# Side-chain recognition between a minibinder and THEM4

The binder covers a surface of acyl-coenzyme A thioesterase THEM4 made largely of loops around a short stretch of strand. This surface offers exposed backbone groups, small nonpolar patches and several basic side chains.

Target sequence: MKQPPGRRKTASKPNFCFACGPDNPGGMHLKFISDASGQRYISRFRLNKRYTGPPDHCHGGIIATILDDAMSKLNKLRDQPAATARMTVDYLKPVPLREPLRVESREISKRGRRLTRIAEICDEKGTVLARSRGVFVLLNSRHAFRQKP

Starting binder, 73 residues: QLFTPNDIFYVDDDGNNVVKAGKDTFSMTYEEQRILPGVRDPAADVILARAARDLGLDSVDAADRYMRSILHQ

Folding the sequences together gives this model.
């Protein structure tokens, strides 16, 4: 049986997120899993040449994208959507291409609808290469932005 | 066996999706990766049989469980 226009009827809704969406052919395809405590999200990955900023190193905008996505994954712990309102990034050391990297995130506080989260990109020795602090806003009021189906 | 936080997933220089689990490596094209999260069918079973061989999993069903643990984000 064929369903050309309705292929989504037999599969999950497409995810085109540049950072983690498996359905974006140009995307990074980051995979996140919660840690054993259930309090953090972690992804282990490598970066290919398409993410080049300085020679042999990752572009700062891509670094920010990774950190934002890692913090956004924490929405799953609350079973509620939240959107990035602000983030700051500390670029501590160059982020190399092709070498194993790890990003992890956790939520540190909630004040009303505002969530404070942090994320870090580390090398395999545990050296922090980049760090972010972000403020996210919960979208669970009746006036929250409505997402298209 | 499920995907763990110690396993690595990345896109290589050729655009292939690569899974590393310890010393075992399985590589798939974007088109192959796109099929796996959906409804399981004969095309997916061919890819899953290759994954089972390359990752040392003992069946197509074991590979399906492993790959779903990665690809349901």

The binder's first strand runs along target R44 to N48, while its first helix meets the loop carrying target D23, P25 and H29. All structures are computed, and every verdict on binding comes from a predicted interface score rather than a measurement. Each trial alters the running best binder and is compared with it.

## 1. K20->E

With K20->E, predicted affinity decreases sharply. Binder K20 lies near the like charge of target R46, so glutamate looks suitable, yet the variant has no reliable bound pose. The contacts do not explain this result.

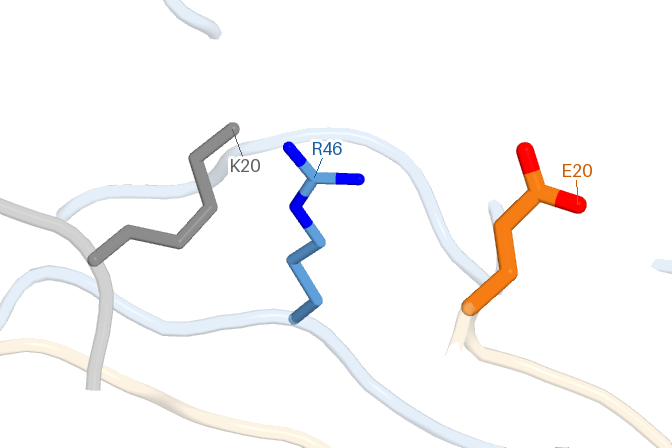
K20->E near target R46, with the variant laid onto the earlier pose, the old side chain gray, the new one orange and the target blue. These views use one predicted model apiece and draw its polar contacts as dashes; the discussion ignores those that don't recur across predictions.

## 2. Y30->M/V39->Y

The pair Y30->M/V39->Y is far inferior by the score. Binder Y30 rests against target P25 and H29 and hydrogen-bonds to the D23 backbone, whereas binder V39 has no steady partner. The variant cannot be placed confidently. Losing the ring may matter, but neither replacement is tested alone.

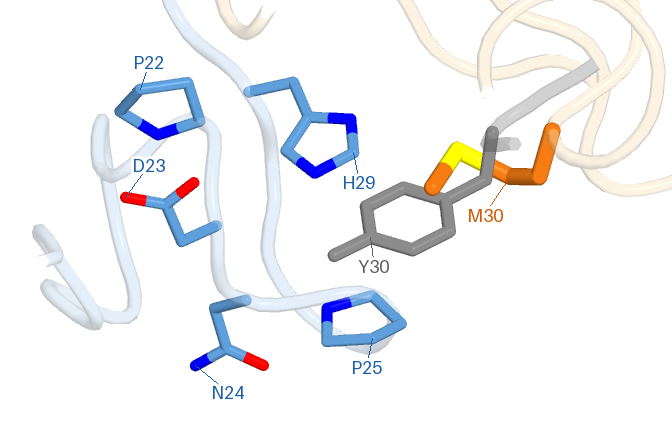
Y30->M beside target D23, P25 and H29.

## 3. P5->D/F9->E

Computed binding goes down steeply with P5->D/F9->E. Binder P5 originally touches target I33, and binder F9 lies against target H29 and K31. No dependable pose remains, perhaps because two carboxylates are poor substitutes for nonpolar packing surfaces.

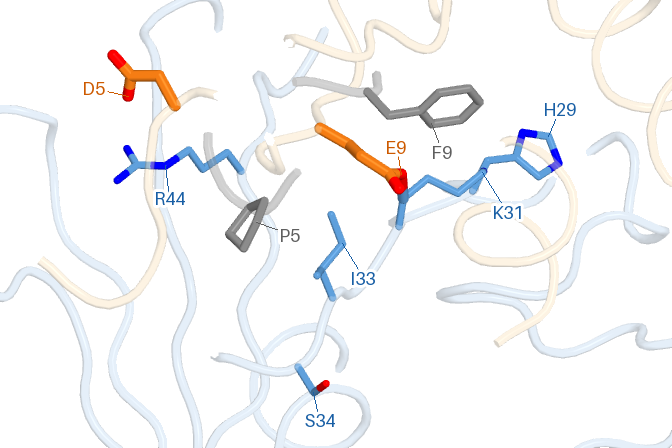
P5->D/F9->E with target H29, K31, I33 and R44.

## 4. P37->L

P37->L increases predicted affinity greatly and gives a new running best. Proline in the first helix has no steady target contact, but leucine reaches target P22, and binder R34 gains packing against target D23. Added nonpolar contact and a more regular helix may both contribute.

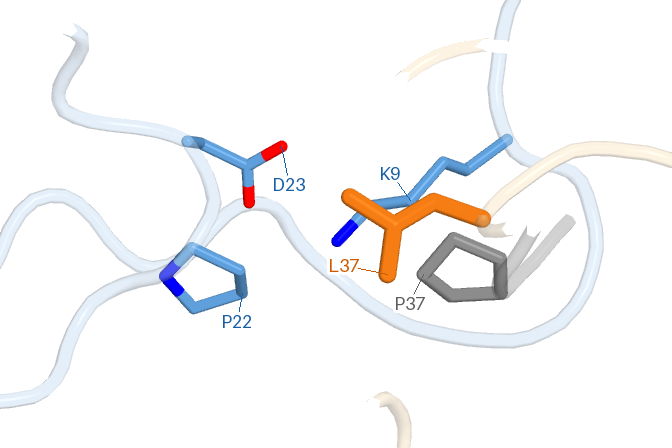
P37->L near target K9, P22 and D23.

## 5. Y30->P

Y30->P is far inferior by the score. Proline loses the tyrosine's contacts with target D23, P25 and H29, and binder R34 loses its salt bridge to D23. Binder L37 now touches D23, but this apparently cannot offset a missing ring and a probably disturbed helix.

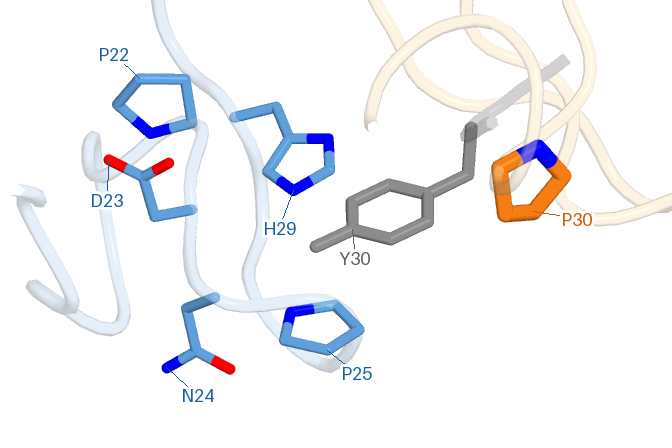
Y30->P beside target D23, P25 and H29.

## 6. V11->M

With V11->M, computed binding goes down. Both residues contact target H29 from the first strand and keep a backbone hydrogen bond to target N48. Contacts shift elsewhere, with some gained but the salt bridge from binder R34 to target D23 lost. Compact, strand-favoring valine may fit this spot better.

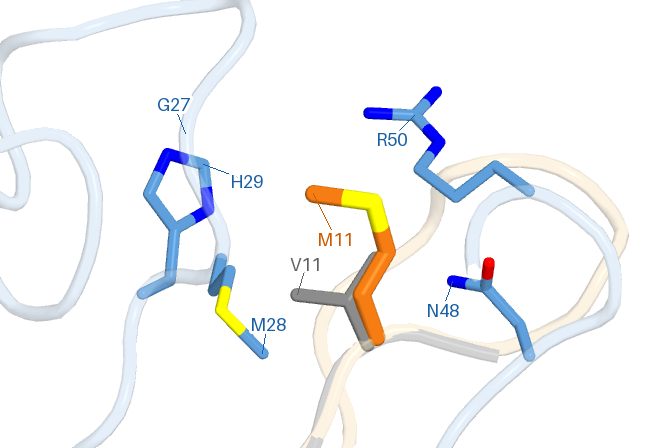
V11->M near target M28, H29 and N48.

## 7. R34->Q/V39->P

R34->Q/V39->P is superior by the score, and both replacements are carried forward. In the first helix, Q34 trades arginine's salt bridge with target D23 for hydrogen bonds to D23 and the target P22 backbone. Binder loop position 39 only grazes the target, at R8 before and K9 after. The new bonds may help, although proline could also stiffen the loop.

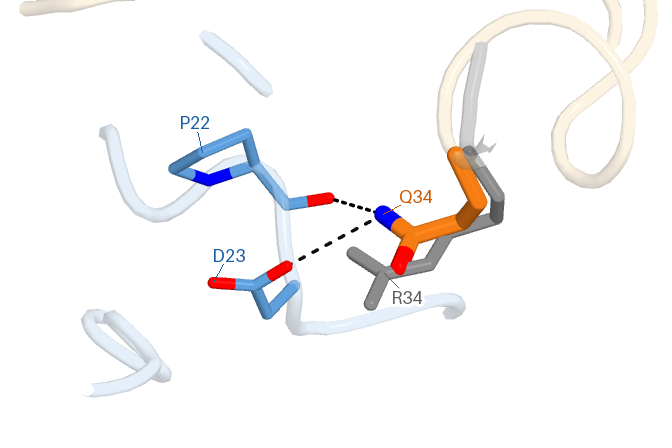
R34->Q beside target P22 and D23.

## 8. Q33->V

Predicted affinity decreases greatly with Q33->V. Binder Q33 hydrogen-bonds to the target P22 backbone, while valine makes no lasting contact, and binder Q34 also loses its bond to target D23. Valine is probably too short, and its branching suits a helix poorly.

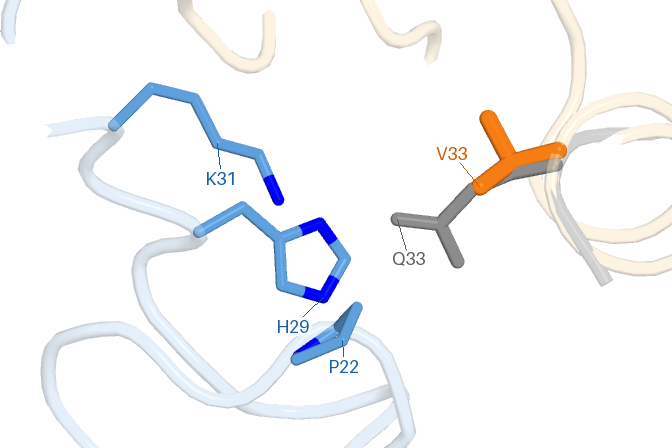
Q33->V near target P22, H29 and K31.

## 9. D7->L/D12->E

D7->L/D12->E sends computed binding far down. Binder position 7 still only brushes target R44, and position 12 keeps its backbone bond to target N48. Nearby, however, binder P5 leaves target I33, binder Y10 leaves target F45, and binder F3 moves from target K31 to I33. The segment may be seated less well, through either replacement or both.

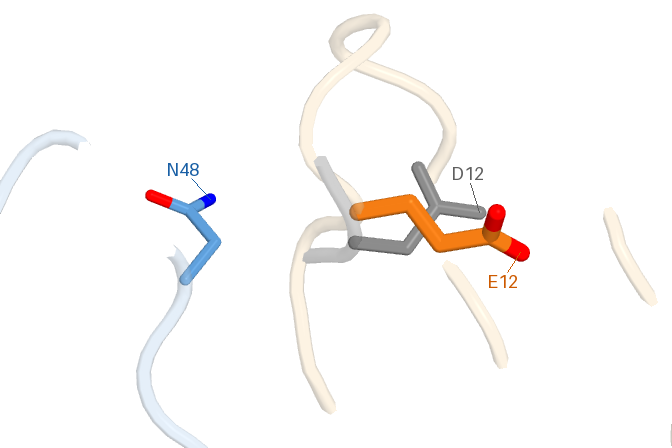
D12->E beside target N48.

## 10. Y30->F

Y30->F leaves predicted affinity about unchanged, and tyrosine stays. Phenylalanine gives up the hydrogen bond to the target D23 backbone but lies against target D23, N24, P25 and H29. The ring therefore seems to matter more than the hydroxyl.

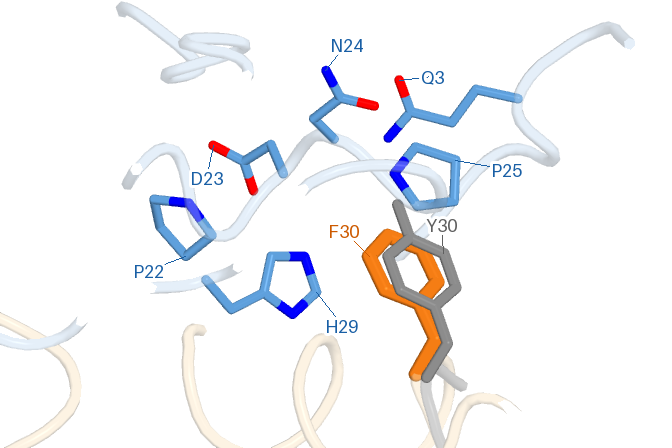
Y30->F among target D23, N24, P25 and H29.

## 11. I8->W

I8->W is roughly level by the score and is not kept. Tryptophan retains this strand position's contacts with target R44 and F45 and extends to P100 and L101. The wider contact brings no evident benefit.

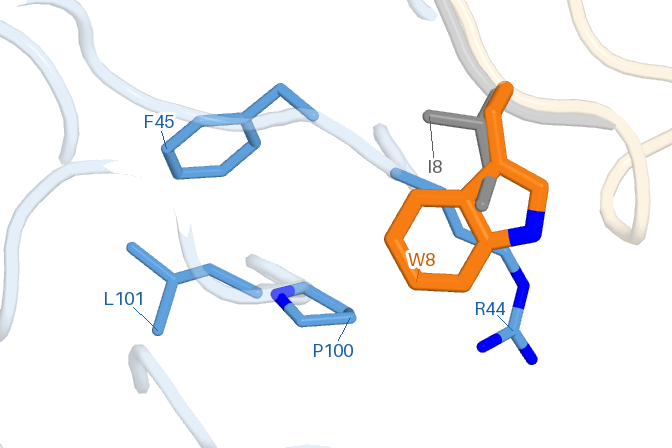
I8->W with target R44, F45, P100 and L101.

## 12. N17->P

Computed binding goes down sharply with N17->P. Asparagine in the second strand hydrogen-bonds to target H29, and the variant has no trustworthy pose. Proline lacks both the side-chain amide and a backbone NH, so it may damage the fold as well as the contact.

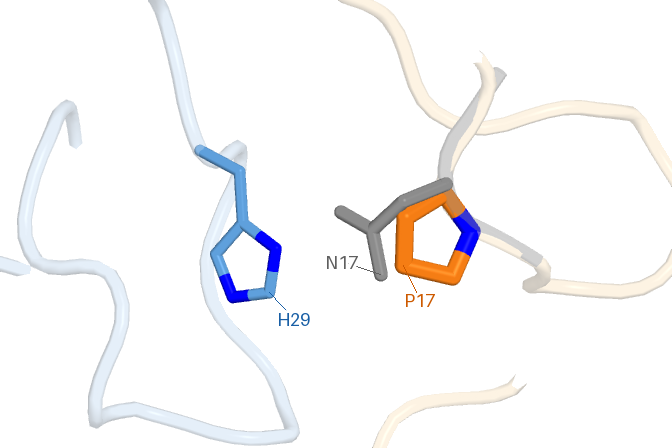
N17->P near target H29, with the variant laid onto the earlier pose.

## 13. I8->M

With I8->M, computed binding holds about steady, and isoleucine remains. Methionine adds target R46 and P100 to the existing R44 and F45 contacts. As with tryptophan, this suggests that isoleucine already supplies the useful packing.

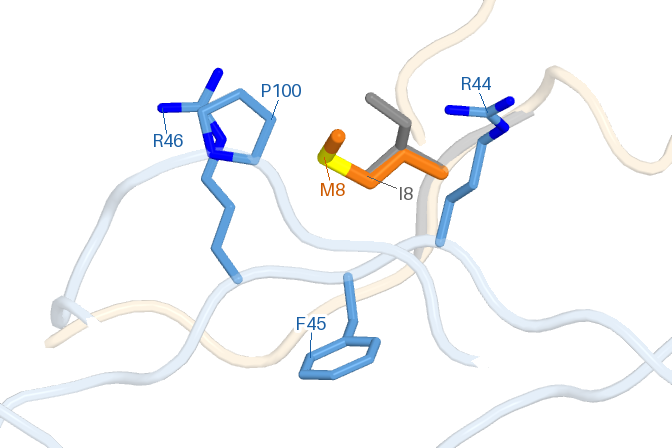
I8->M with target R44, F45, R46 and P100.

## 14. K20->E

K20->E increases predicted affinity and joins the running best. A salt bridge from the second strand to target R46 replaces a close pair of positive charges. The same replacement is far inferior in trial 1, so its value depends on context. Possibly the intervening replacements secure the pose enough for the charge pair to help.

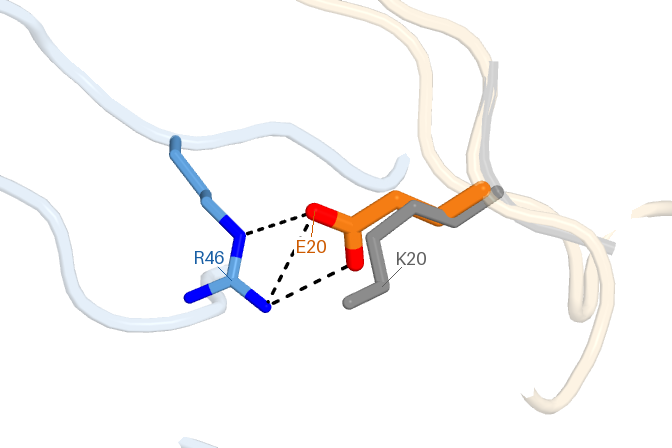
K20->E beside target R46.

## 15. E31->W

E31->W is far inferior by the score. Binder E31, in the first helix, has no steady target partner, yet the variant cannot be positioned reliably. Direct contacts offer no explanation, though added bulk or lost charge might unsettle the helix.

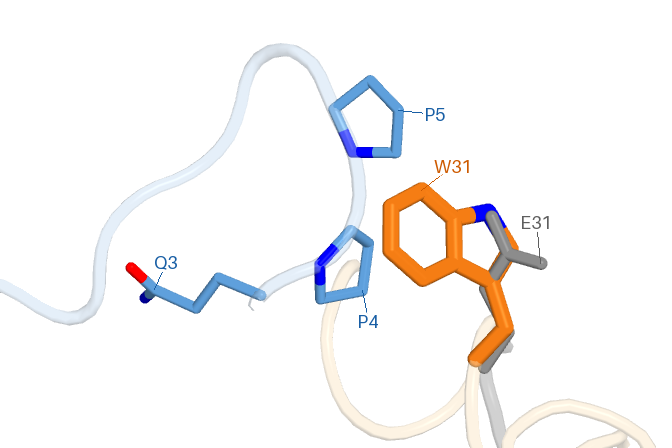
E31->W near target Q3, P4 and P5, with the variant laid onto the earlier pose.

## 16. D41->Q

Predicted affinity is essentially unchanged by D41->Q, which is not retained. The loop aspartate only skims target R7, and glutamine has no regular partner, suggesting that this contact contributes little.

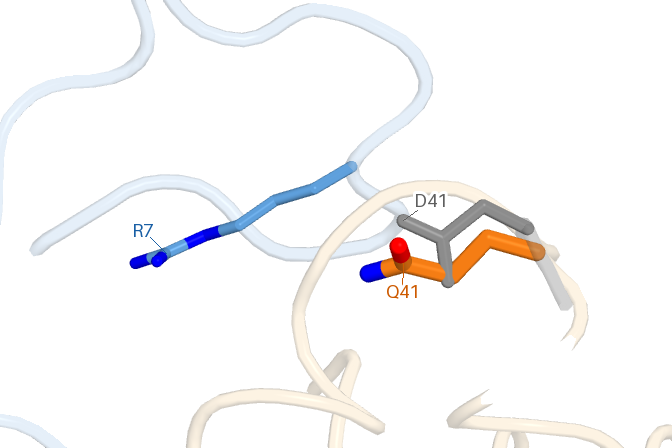
D41->Q near target R7.

## 17. Q33->M/Q73->N

Q33->M/Q73->N is about equal by the score, so the running best stands. Methionine exchanges the hydrogen bond to target P22 for packing against P22 and H29, while the terminal asparagine preserves the bond to the target F32 backbone. Binder Y30 gains a bond to target P22 as binder Q34 loses one to target D23. These changes may balance out.

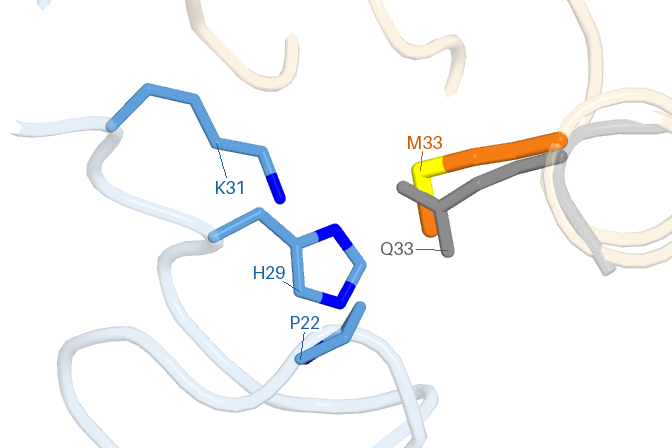
Q33->M near target P22, H29 and K31.

## 18. V11->S

V11->S decreases predicted affinity. Serine keeps the backbone bond to target N48 but hydrogen-bonds to target H29 where valine packs against it. With methionine also inferior, the position appears to prefer a small, branched, nonpolar side chain.

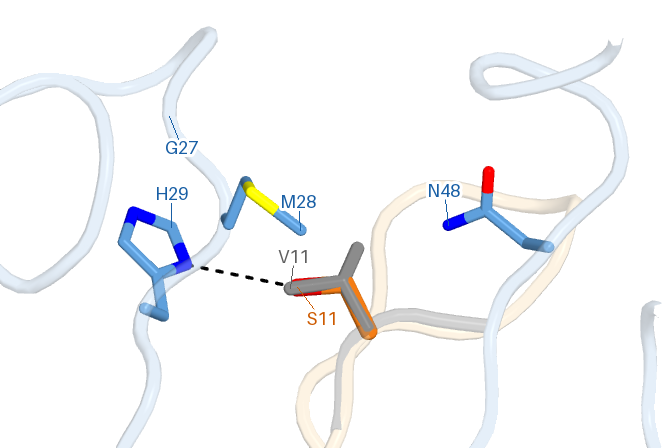
V11->S near target M28, H29 and N48.

## 19. D41->S

Computed binding stays about the same with D41->S, and aspartate is retained. Serine, like glutamine, drops the marginal contact with target R7 at no apparent cost.

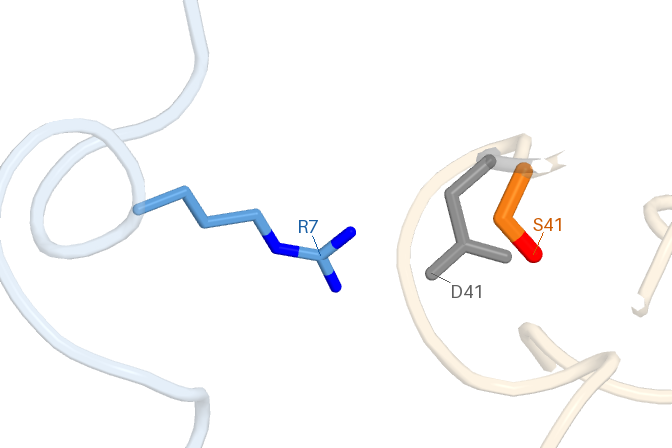
D41->S near target R7.

## What the target favors

The best design overall comes from trial 14 and carries K20->E/R34->Q/P37->L/V39->P. It is far superior to the start by the score, and its interface is predicted with confidence.

Final sequence: QLFTPNDIFYVDDDGNNVVEAGKDTFSMTYEEQQILLGPRDPAADVILARAARDLGLDSVDAADRYMRSILHQ

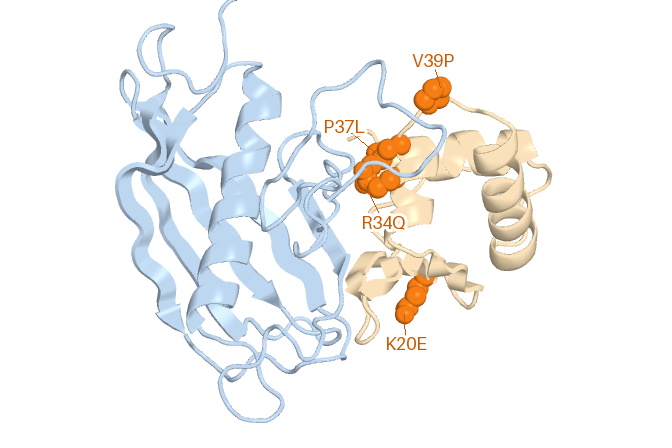
The final complex, with the target pale blue, the binder pale orange and side chains that differ from the start as orange spheres.

The predictions favor a binder strand that makes backbone hydrogen bonds to target R44 and N48. Along it, binder I8, F9, Y10 and V11 lay hydrophobic or aromatic side chains over target H29, K31 and R44 to R46. Position 8 tolerates larger residues without gain, whereas position 11 does best with valine. Polar partners surround this strand: binder N17 meets target H29, binder D13 pairs with target R98, and binder E20 pairs with target R46, a benefit seen only with the other retained replacements present.

Against the target loop from P22 to H29, the predictions favor a helix bearing an aromatic ring at 30, a long side chain at 33 and leucine at 37. Glutamine at 34 is favored together with proline at 39, and loop position 41 is permissive.

They disfavor proline at binder positions 17 and 30, valine at 33, tryptophan at 31, paired acids at 5 and 9, and the combination D7->L/D12->E.